Reading the interface of a minibinder for a SnoaL-like protein

The starting design is an 81-residue minibinder that rests its second and third helices against its target, a SnoaL-like domain-containing protein from Actinomycetota. All structures and binding outcomes here are computed predictions, not laboratory measurements.

Target sequence: MTTALPDPVATAIDATNAGDLQAFLDAFTPDGAVDDWGRVFTGPTEIAGWSDNEFIGKNVTLEVTEVTTTGADTVVIATVGGDGFNGPSTFTYTVSGDKLSRMMIRE

Starting design: SIVLPEEVMKKAVELAIELLEILAKQLVSFQDAVEITREIVVSTIQKEFGLSDEEANQLKSDVNFELKNMKPEYKELKKNQ

On the binder's helix 2, Phe30, Gln31, Val34 and Glu35 gather around target Trp37, while binder Arg38 hydrogen-bonds to that residue's backbone. On helix 3, Ser61 hydrogen-bonds to target Glu54, Phe65 lies against target Gly84, and Lys68 and Lys71 form salt bridges with target Asp36 and Glu107, respectively. Each round changes the running best binder, initially this design. Residues belong to the binder unless marked as the target's.

Problem 1. Is Phe30 to Val worth keeping for binding?

Solution. No, predicted binding declines sharply. Phe30 contacts target Trp37 and Glu107, and with valine the binder cannot be placed reliably. The starting interface may depend on the ring's broad surface.

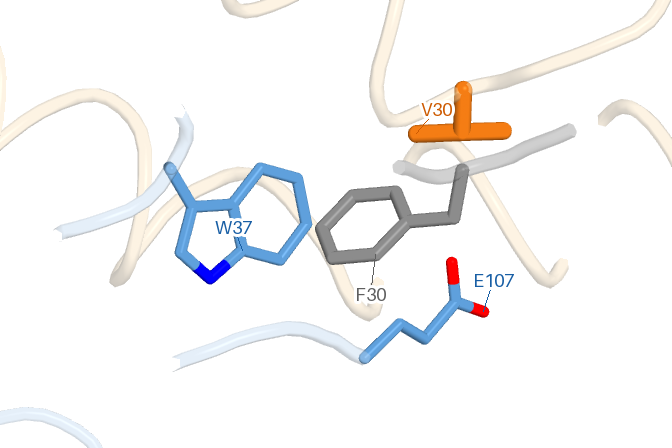
Phe30 to Val beside target Trp37 and Glu107, with the old side chain gray, the new one orange and target residues blue. Dashes in these pictures mark polar contacts in a single prediction; a bond that most other predictions lack is treated as absent in the text.

Problem 2. What happens to binding with Lys68 to Ala?

Solution. Predicted binding decreases greatly. Lys68 pairs its charge with target Asp36 and lies along target Trp37 and Phe85. Alanine has neither the charge nor the reach, which probably explains why no dependable pose emerges.

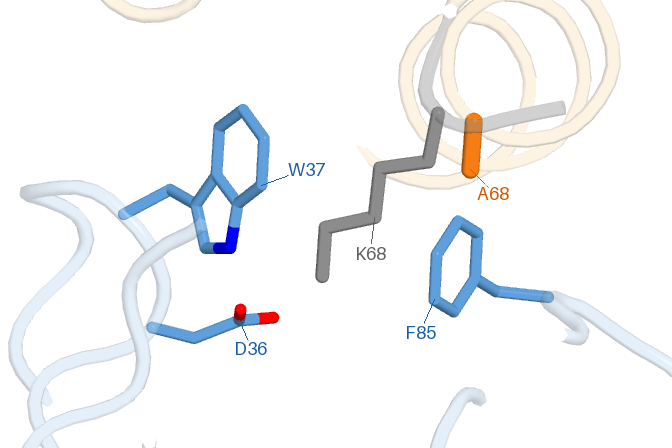
Lys68 to Ala, overlaid on the earlier pose, near target Asp36, Trp37 and Phe85.

Problem 3. Is the target bound less tightly after Gln31 to Glu, Lys60 to Ser and Phe65 to Met?

Solution. Yes, far less tightly in the prediction. Gln31 contacts target Trp37 and Arg106 and hydrogen-bonds with target Glu107, Lys60 grazes target Arg39, and Phe65 meets target Gly84. The variant's placement is uncertain, and no single change can be blamed.

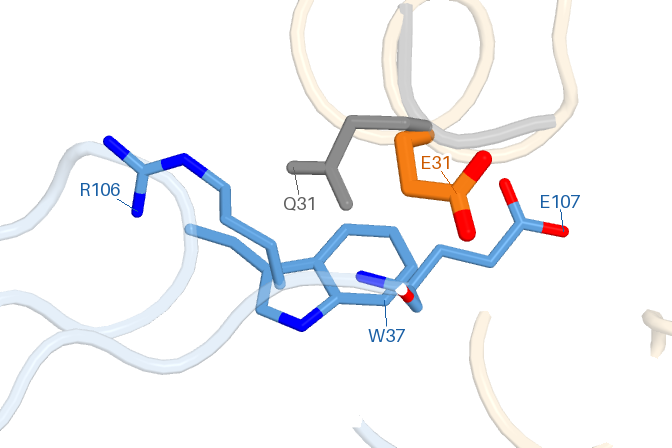
Gln31 to Glu, overlaid on the earlier pose, near target Trp37, Arg106 and Glu107.

Problem 4. Is there any binding benefit from Arg38 to Trp, Gln58 to Glu and Lys68 to Arg?

Solution. None, the set is a large predicted liability. Gln58 only brushes target Asn53, but Arg38 and Lys68 both engage target Trp37, and Lys68 also pairs with target Asp36. Disturbing both helices there may be why the binder finds no clear seat.

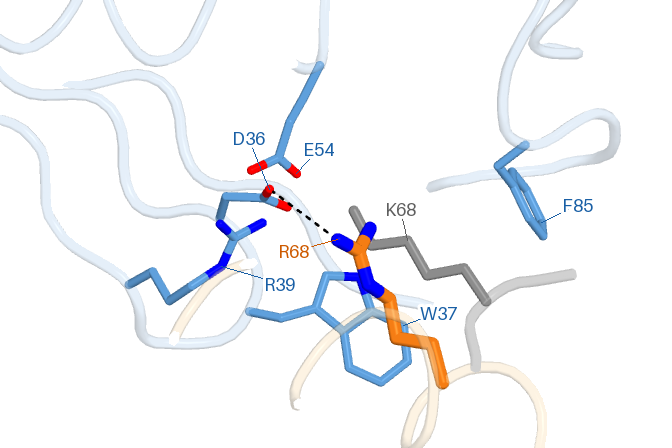
Lys68 to Arg among target Asp36, Trp37, Arg39, Glu54 and Phe85.

Problem 5. How does Gln31 to Met rank against the running best?

Solution. Far below it in predicted binding. Methionine lacks the amide with which glutamine can hydrogen-bond to the backbone of target Glu107. That loss may matter in this design, though the new contacts are too uncertain to read.

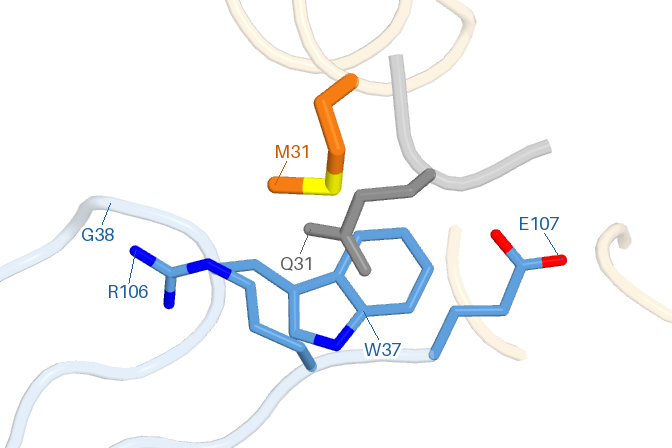
Gln31 to Met beside target Trp37, Arg106 and Glu107.

Problem 6. Is Phe30 to Asn a gain, a loss or a wash?

Solution. A large predicted loss. A small polar group replaces the ring against target Trp37 and Glu107, and no trustworthy complex results. As in round 1, the starting interface seems to need that ring.

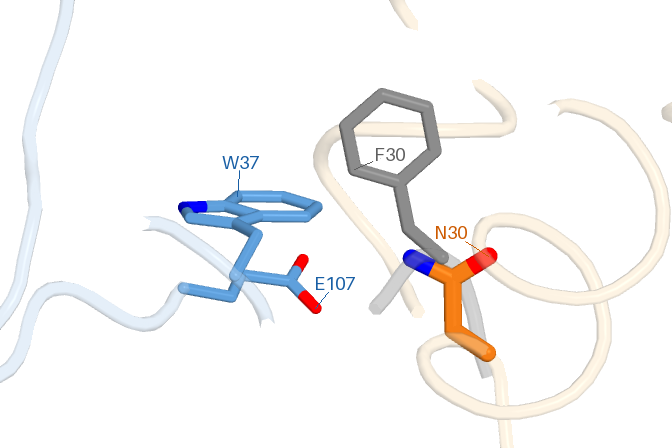
Phe30 to Asn, overlaid on the earlier pose, near target Trp37 and Glu107.

Problem 7. Are Gln31 to Ile, Phe65 to Asn and Asn69 to Tyr worth adopting together?

Solution. No, modelled binding falls steeply. The set removes the amide near target Glu107 and the ring on target Gly84, and adds bulk where Asn69 skims target Phe85 and Asn86. The pose is unresolved, and any of these could contribute.

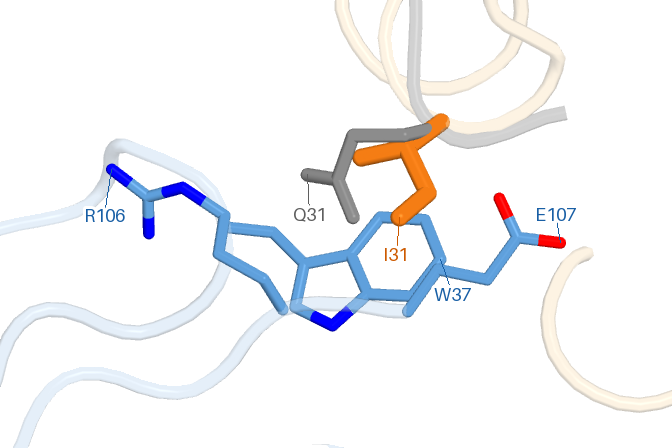
Gln31 to Ile, overlaid on the earlier pose, near target Trp37, Arg106 and Glu107.

Problem 8. What does Lys68 to Tyr do to binding?

Solution. Predicted binding drops heavily. Tyrosine could in principle lie against target Trp37 and Phe85, but it cannot form a salt bridge with target Asp36. Like alanine, it leaves the pose in doubt, suggesting that the charge matters.

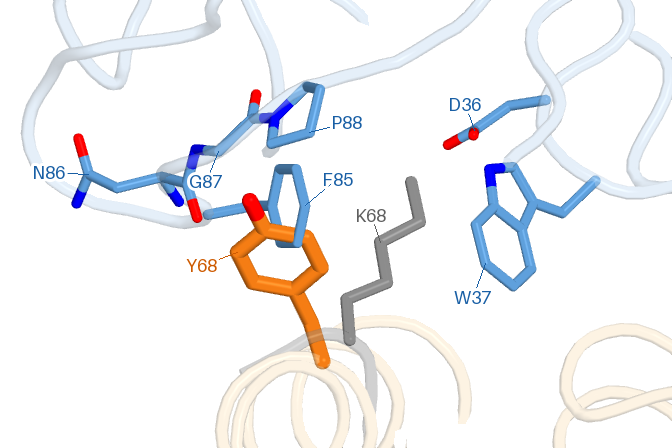
Lys68 to Tyr, overlaid on the earlier pose, near target Asp36, Trp37 and Phe85.

Problem 9. Does Lys71 to Tyr loosen the hold on the target?

Solution. Yes, the predicted hold is much weaker. Lys71 lies against target Glu107 and pairs with its charge, whereas the variant has no convincing placement. The cause could be the ring's bulk, or a salt bridge lost without compensation. The starting design remains the running best.

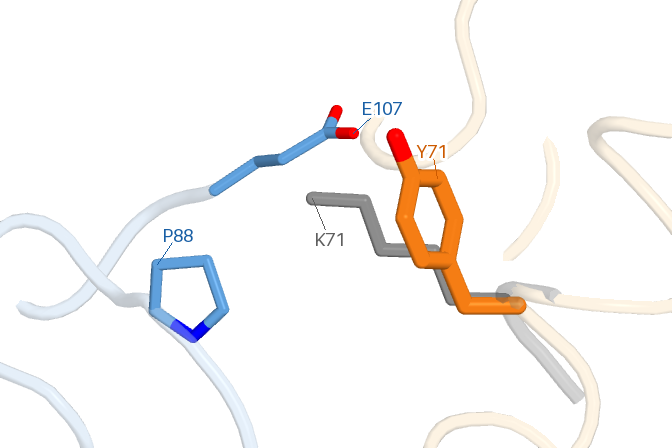
Lys71 to Tyr beside target Pro88 and Glu107.

Problem 10. Does binding benefit from Lys60 to Glu, Phe65 to Ile and Lys71 to Val?

Solution. Yes, there is a large predicted benefit, and all three changes carry forward. Where Lys60 brings a like charge toward target Arg39, Glu60 forms a salt bridge with it. Ile65 keeps the contact with target Gly84 and adds target Glu54 and Lys58. Val71 gives up the salt bridge but rests against target Trp37 as well as Glu107.

Elsewhere, Asn64 now meets target Arg39, and Asn69 contacts target Phe85 and hydrogen-bonds to the backbone of target Asn86. Gln31 loses its bond to the backbone of target Glu107. Matched charge and compact, branched side chains plausibly seat helix 3 better, but the credit belongs to the set.

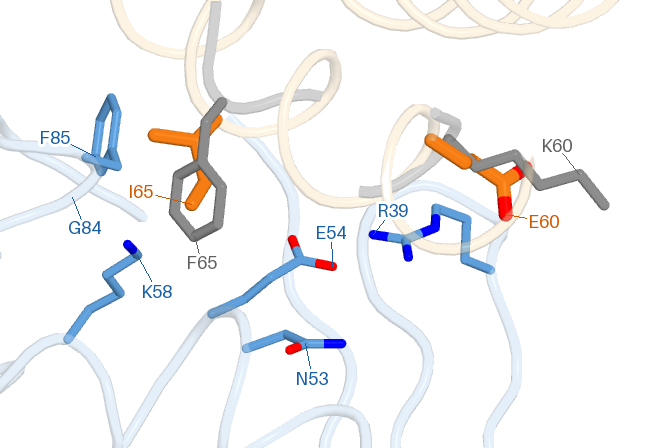
Phe65 to Ile and Lys60 to Glu, with target Arg39, Glu54, Lys58 and Gly84.

Problem 11. Where does Asn64 to Tyr stand against the running best?

Solution. About level in predicted binding, and it is not kept. Tyrosine trades hydrogen bonds to target Asp36 and Glu54 for contact with target Trp37. It still meets target Arg39, although Glu60 loses its packing there. The new aromatic contact may roughly offset the losses.

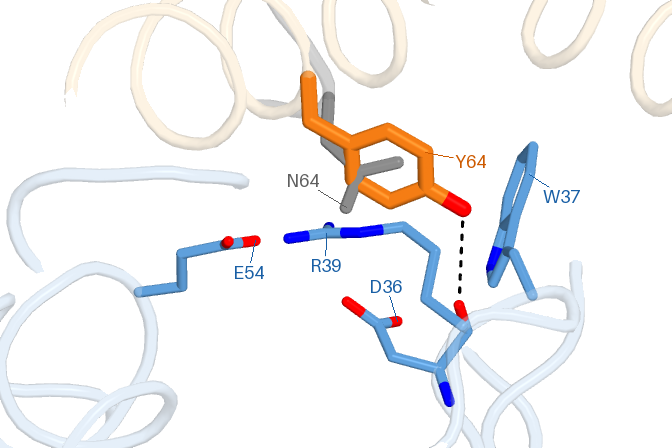
Asn64 to Tyr among target Asp36, Trp37, Arg39 and Glu54.

Problem 12. Take Glu35 to Tyr, Ile65 to Ser and Lys75 to Glu: gain, loss or wash?

Solution. A predicted loss. Tyr35 keeps target Trp37 and adds target Gly38, but Ser65 holds none of isoleucine's contacts, and Asn69 loses a hydrogen bond to the backbone of target Gly84. On helix 3, Glu75 puts a like charge beside target Glu107 where Lys75 makes a salt bridge. Lost packing and repulsion are both plausible causes.

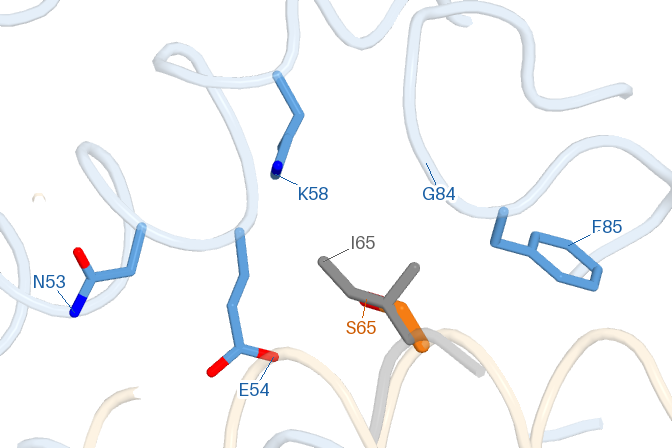
Ile65 to Ser near target Glu54, Lys58 and Gly84.

Problem 13. Would Ser61 to Tyr be worth keeping?

Solution. No, computed binding declines. Serine fits against target Asn53 and Glu54 and hydrogen-bonds to the latter, while tyrosine merely leans on target Glu54. Gln31 also loses contact with target Trp37, and Asn64 its bond to target Asp36, so the ring may be nudging the binder out of position.

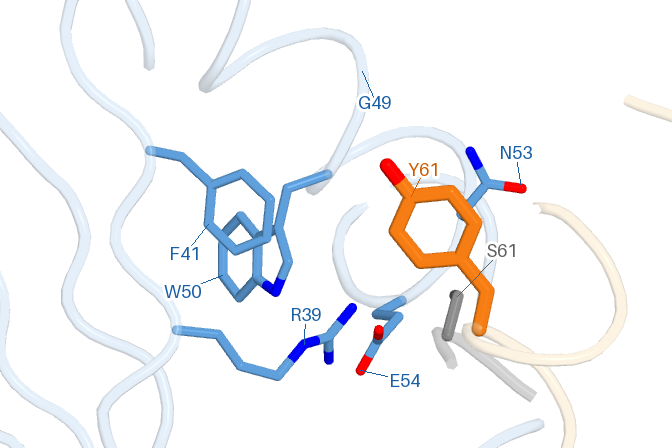
Ser61 to Tyr near target Trp50, Asn53 and Glu54.

Problem 14. How does binding respond to Gln31 to Ala, Asn69 to Ser and Lys75 to Asn?

Solution. It is predicted to decrease greatly. Gln31 contacts target Trp37 and Arg106, Asn69 bonds to the backbone of target Gly84 and Asn86, and Lys75 pairs with target Glu107. With all three shortened, no reliable pose remains, perhaps because several supports weaken at once.

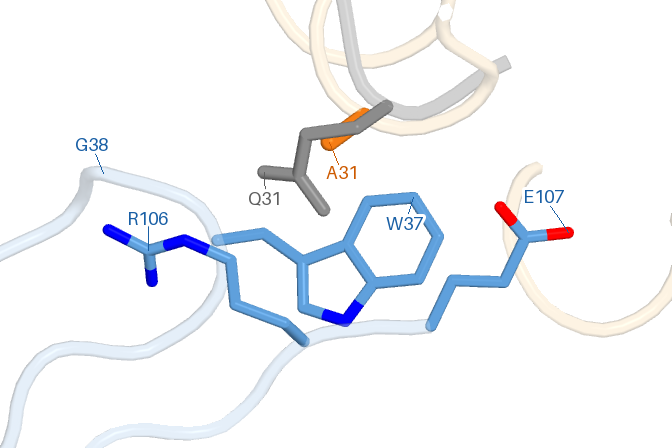
Gln31 to Ala, overlaid on the earlier pose, near target Trp37, Arg106 and Glu107.

Problem 15. Is the target held less tightly after Ser43 to Lys?

Solution. No, more tightly in the prediction, and Lys43 joins the running best. Neither side chain at this helix 2 position touches the target consistently, so the contacts do not explain the gain.

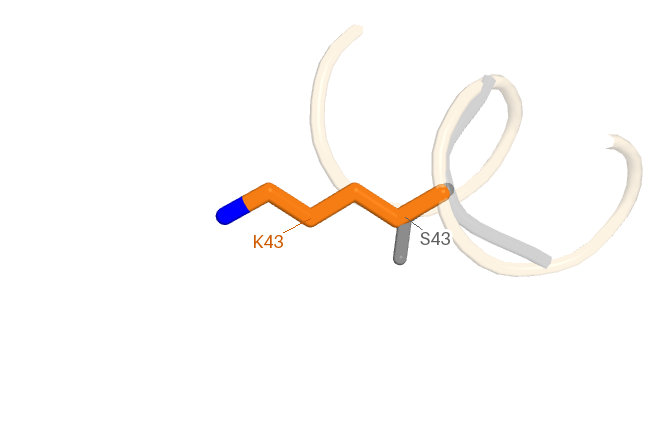
Ser43 to Lys, with no target residue near enough to draw.

Problem 16. Do Ser1 to Arg, Phe30 to Leu and Glu35 to Asp help binding?

Solution. No, they are a predicted liability. Ser1, in a loop, only grazes target Asn53, while Arg1 bonds to the backbone of target Asp52 but nears the positive target Lys58. Leu30 loses target Trp37 and scarcely reaches target Glu107. Asp35 also leaves target Trp37, and Arg38 loses its hydrogen bond there. This loosening of helix 2 may outweigh the contacts that Ser61, Val71 and Lys75 gain.

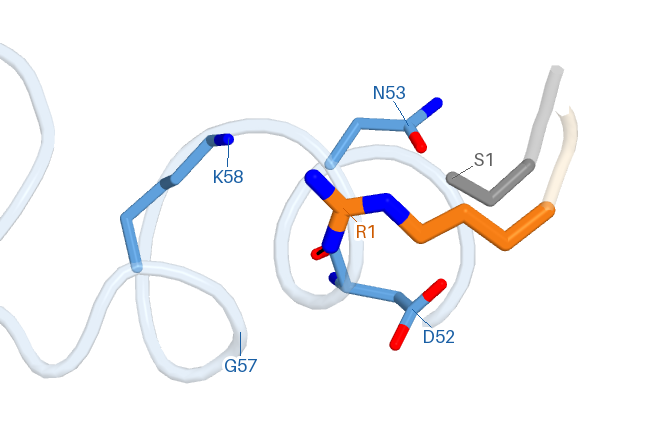
Ser1 to Arg near target Asp52, Asn53 and Lys58.

Problem 17. How does Gln31 to Glu alone rank against the running best?

Solution. About level in predicted binding, so glutamine stays. Glu31 gives up the contacts with target Trp37, Arg106 and Glu107. Glu35 and Arg38 lose their contact and hydrogen bond, respectively, with target Trp37, and Glu60 its packing against target Arg39. Meanwhile Ser61 gains target Asn53 and Val71 gains target Trp37, so helix 3 may compensate.

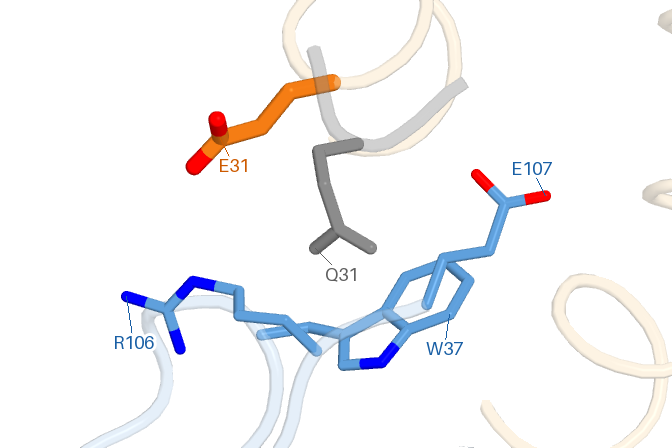
Gln31 to Glu beside target Trp37, Arg106 and Glu107.

Problem 18. On the present running best, is Phe30 to Val a gain, a loss or a wash?

Solution. A large predicted gain, and it is kept. Valine retains the contacts with target Trp37 and Glu107, Lys75 settles against target Glu107, and Glu35 leaves target Trp37. These modest shifts hardly explain the size of the gain. The same change fares very badly in round 1, so its value depends on the rest of the binder. Perhaps a smaller side chain fits well once helix 3 supplies more of the interface.

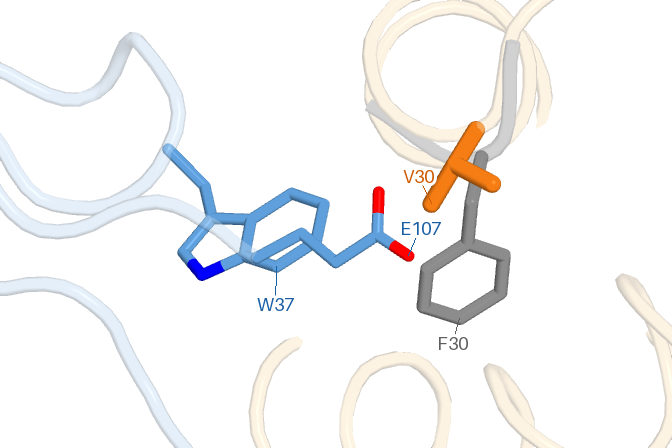
Phe30 to Val beside target Trp37 and Glu107.

The round 18 variant is the best overall, far above the start in predicted binding. It carries Phe30 to Val, Ser43 to Lys, Lys60 to Glu, Phe65 to Ile and Lys71 to Val.

Final design: SIVLPEEVMKKAVELAIELLEILAKQLVSVQDAVEITREIVVKTIQKEFGLSDEEANQLESDVNIELKNMVPEYKELKKNQ

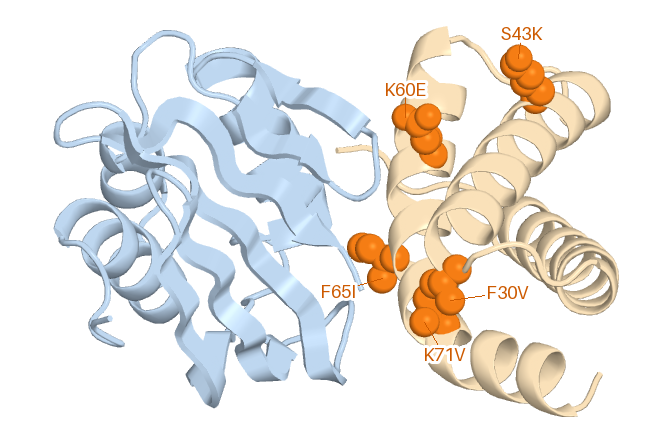
The final complex, with the target pale blue, the binder pale orange and side chains that differ from the start as orange spheres.

Against this target, the predictions favor compact nonpolar side chains around target Trp37, supplied by Val30, Val34 and Val71, with Val30 paying off only alongside the other retained changes. They also favor designs with Ile65 against target Glu54, Lys58 and Gly84, and with complementary charges along helix 3: Glu60 for target Arg39, Lys68 for target Asp36 and Lys75 for target Glu107. Of those charges, only Lys68 is tested by single changes.

Polar side chains complete the favored interface. Ser61 hydrogen-bonds to target Glu54, Arg38 to the backbone of target Trp37, and Asn69 to the backbone of target Gly84 and Asn86. Asn64 bonds to target Asp36 and Glu54, and Gln31 to target Arg106, though they tolerate tyrosine and glutamate, respectively, in the later designs tested. Lys43 is favored without an evident contact.

The predictions argue against alanine or tyrosine at 68, tyrosine at 61 and, in the starting design, tyrosine at 71, asparagine at 30 or methionine at 31. They also disfavor the combinations that put a small polar residue at 65 or remove the positive charge at 75.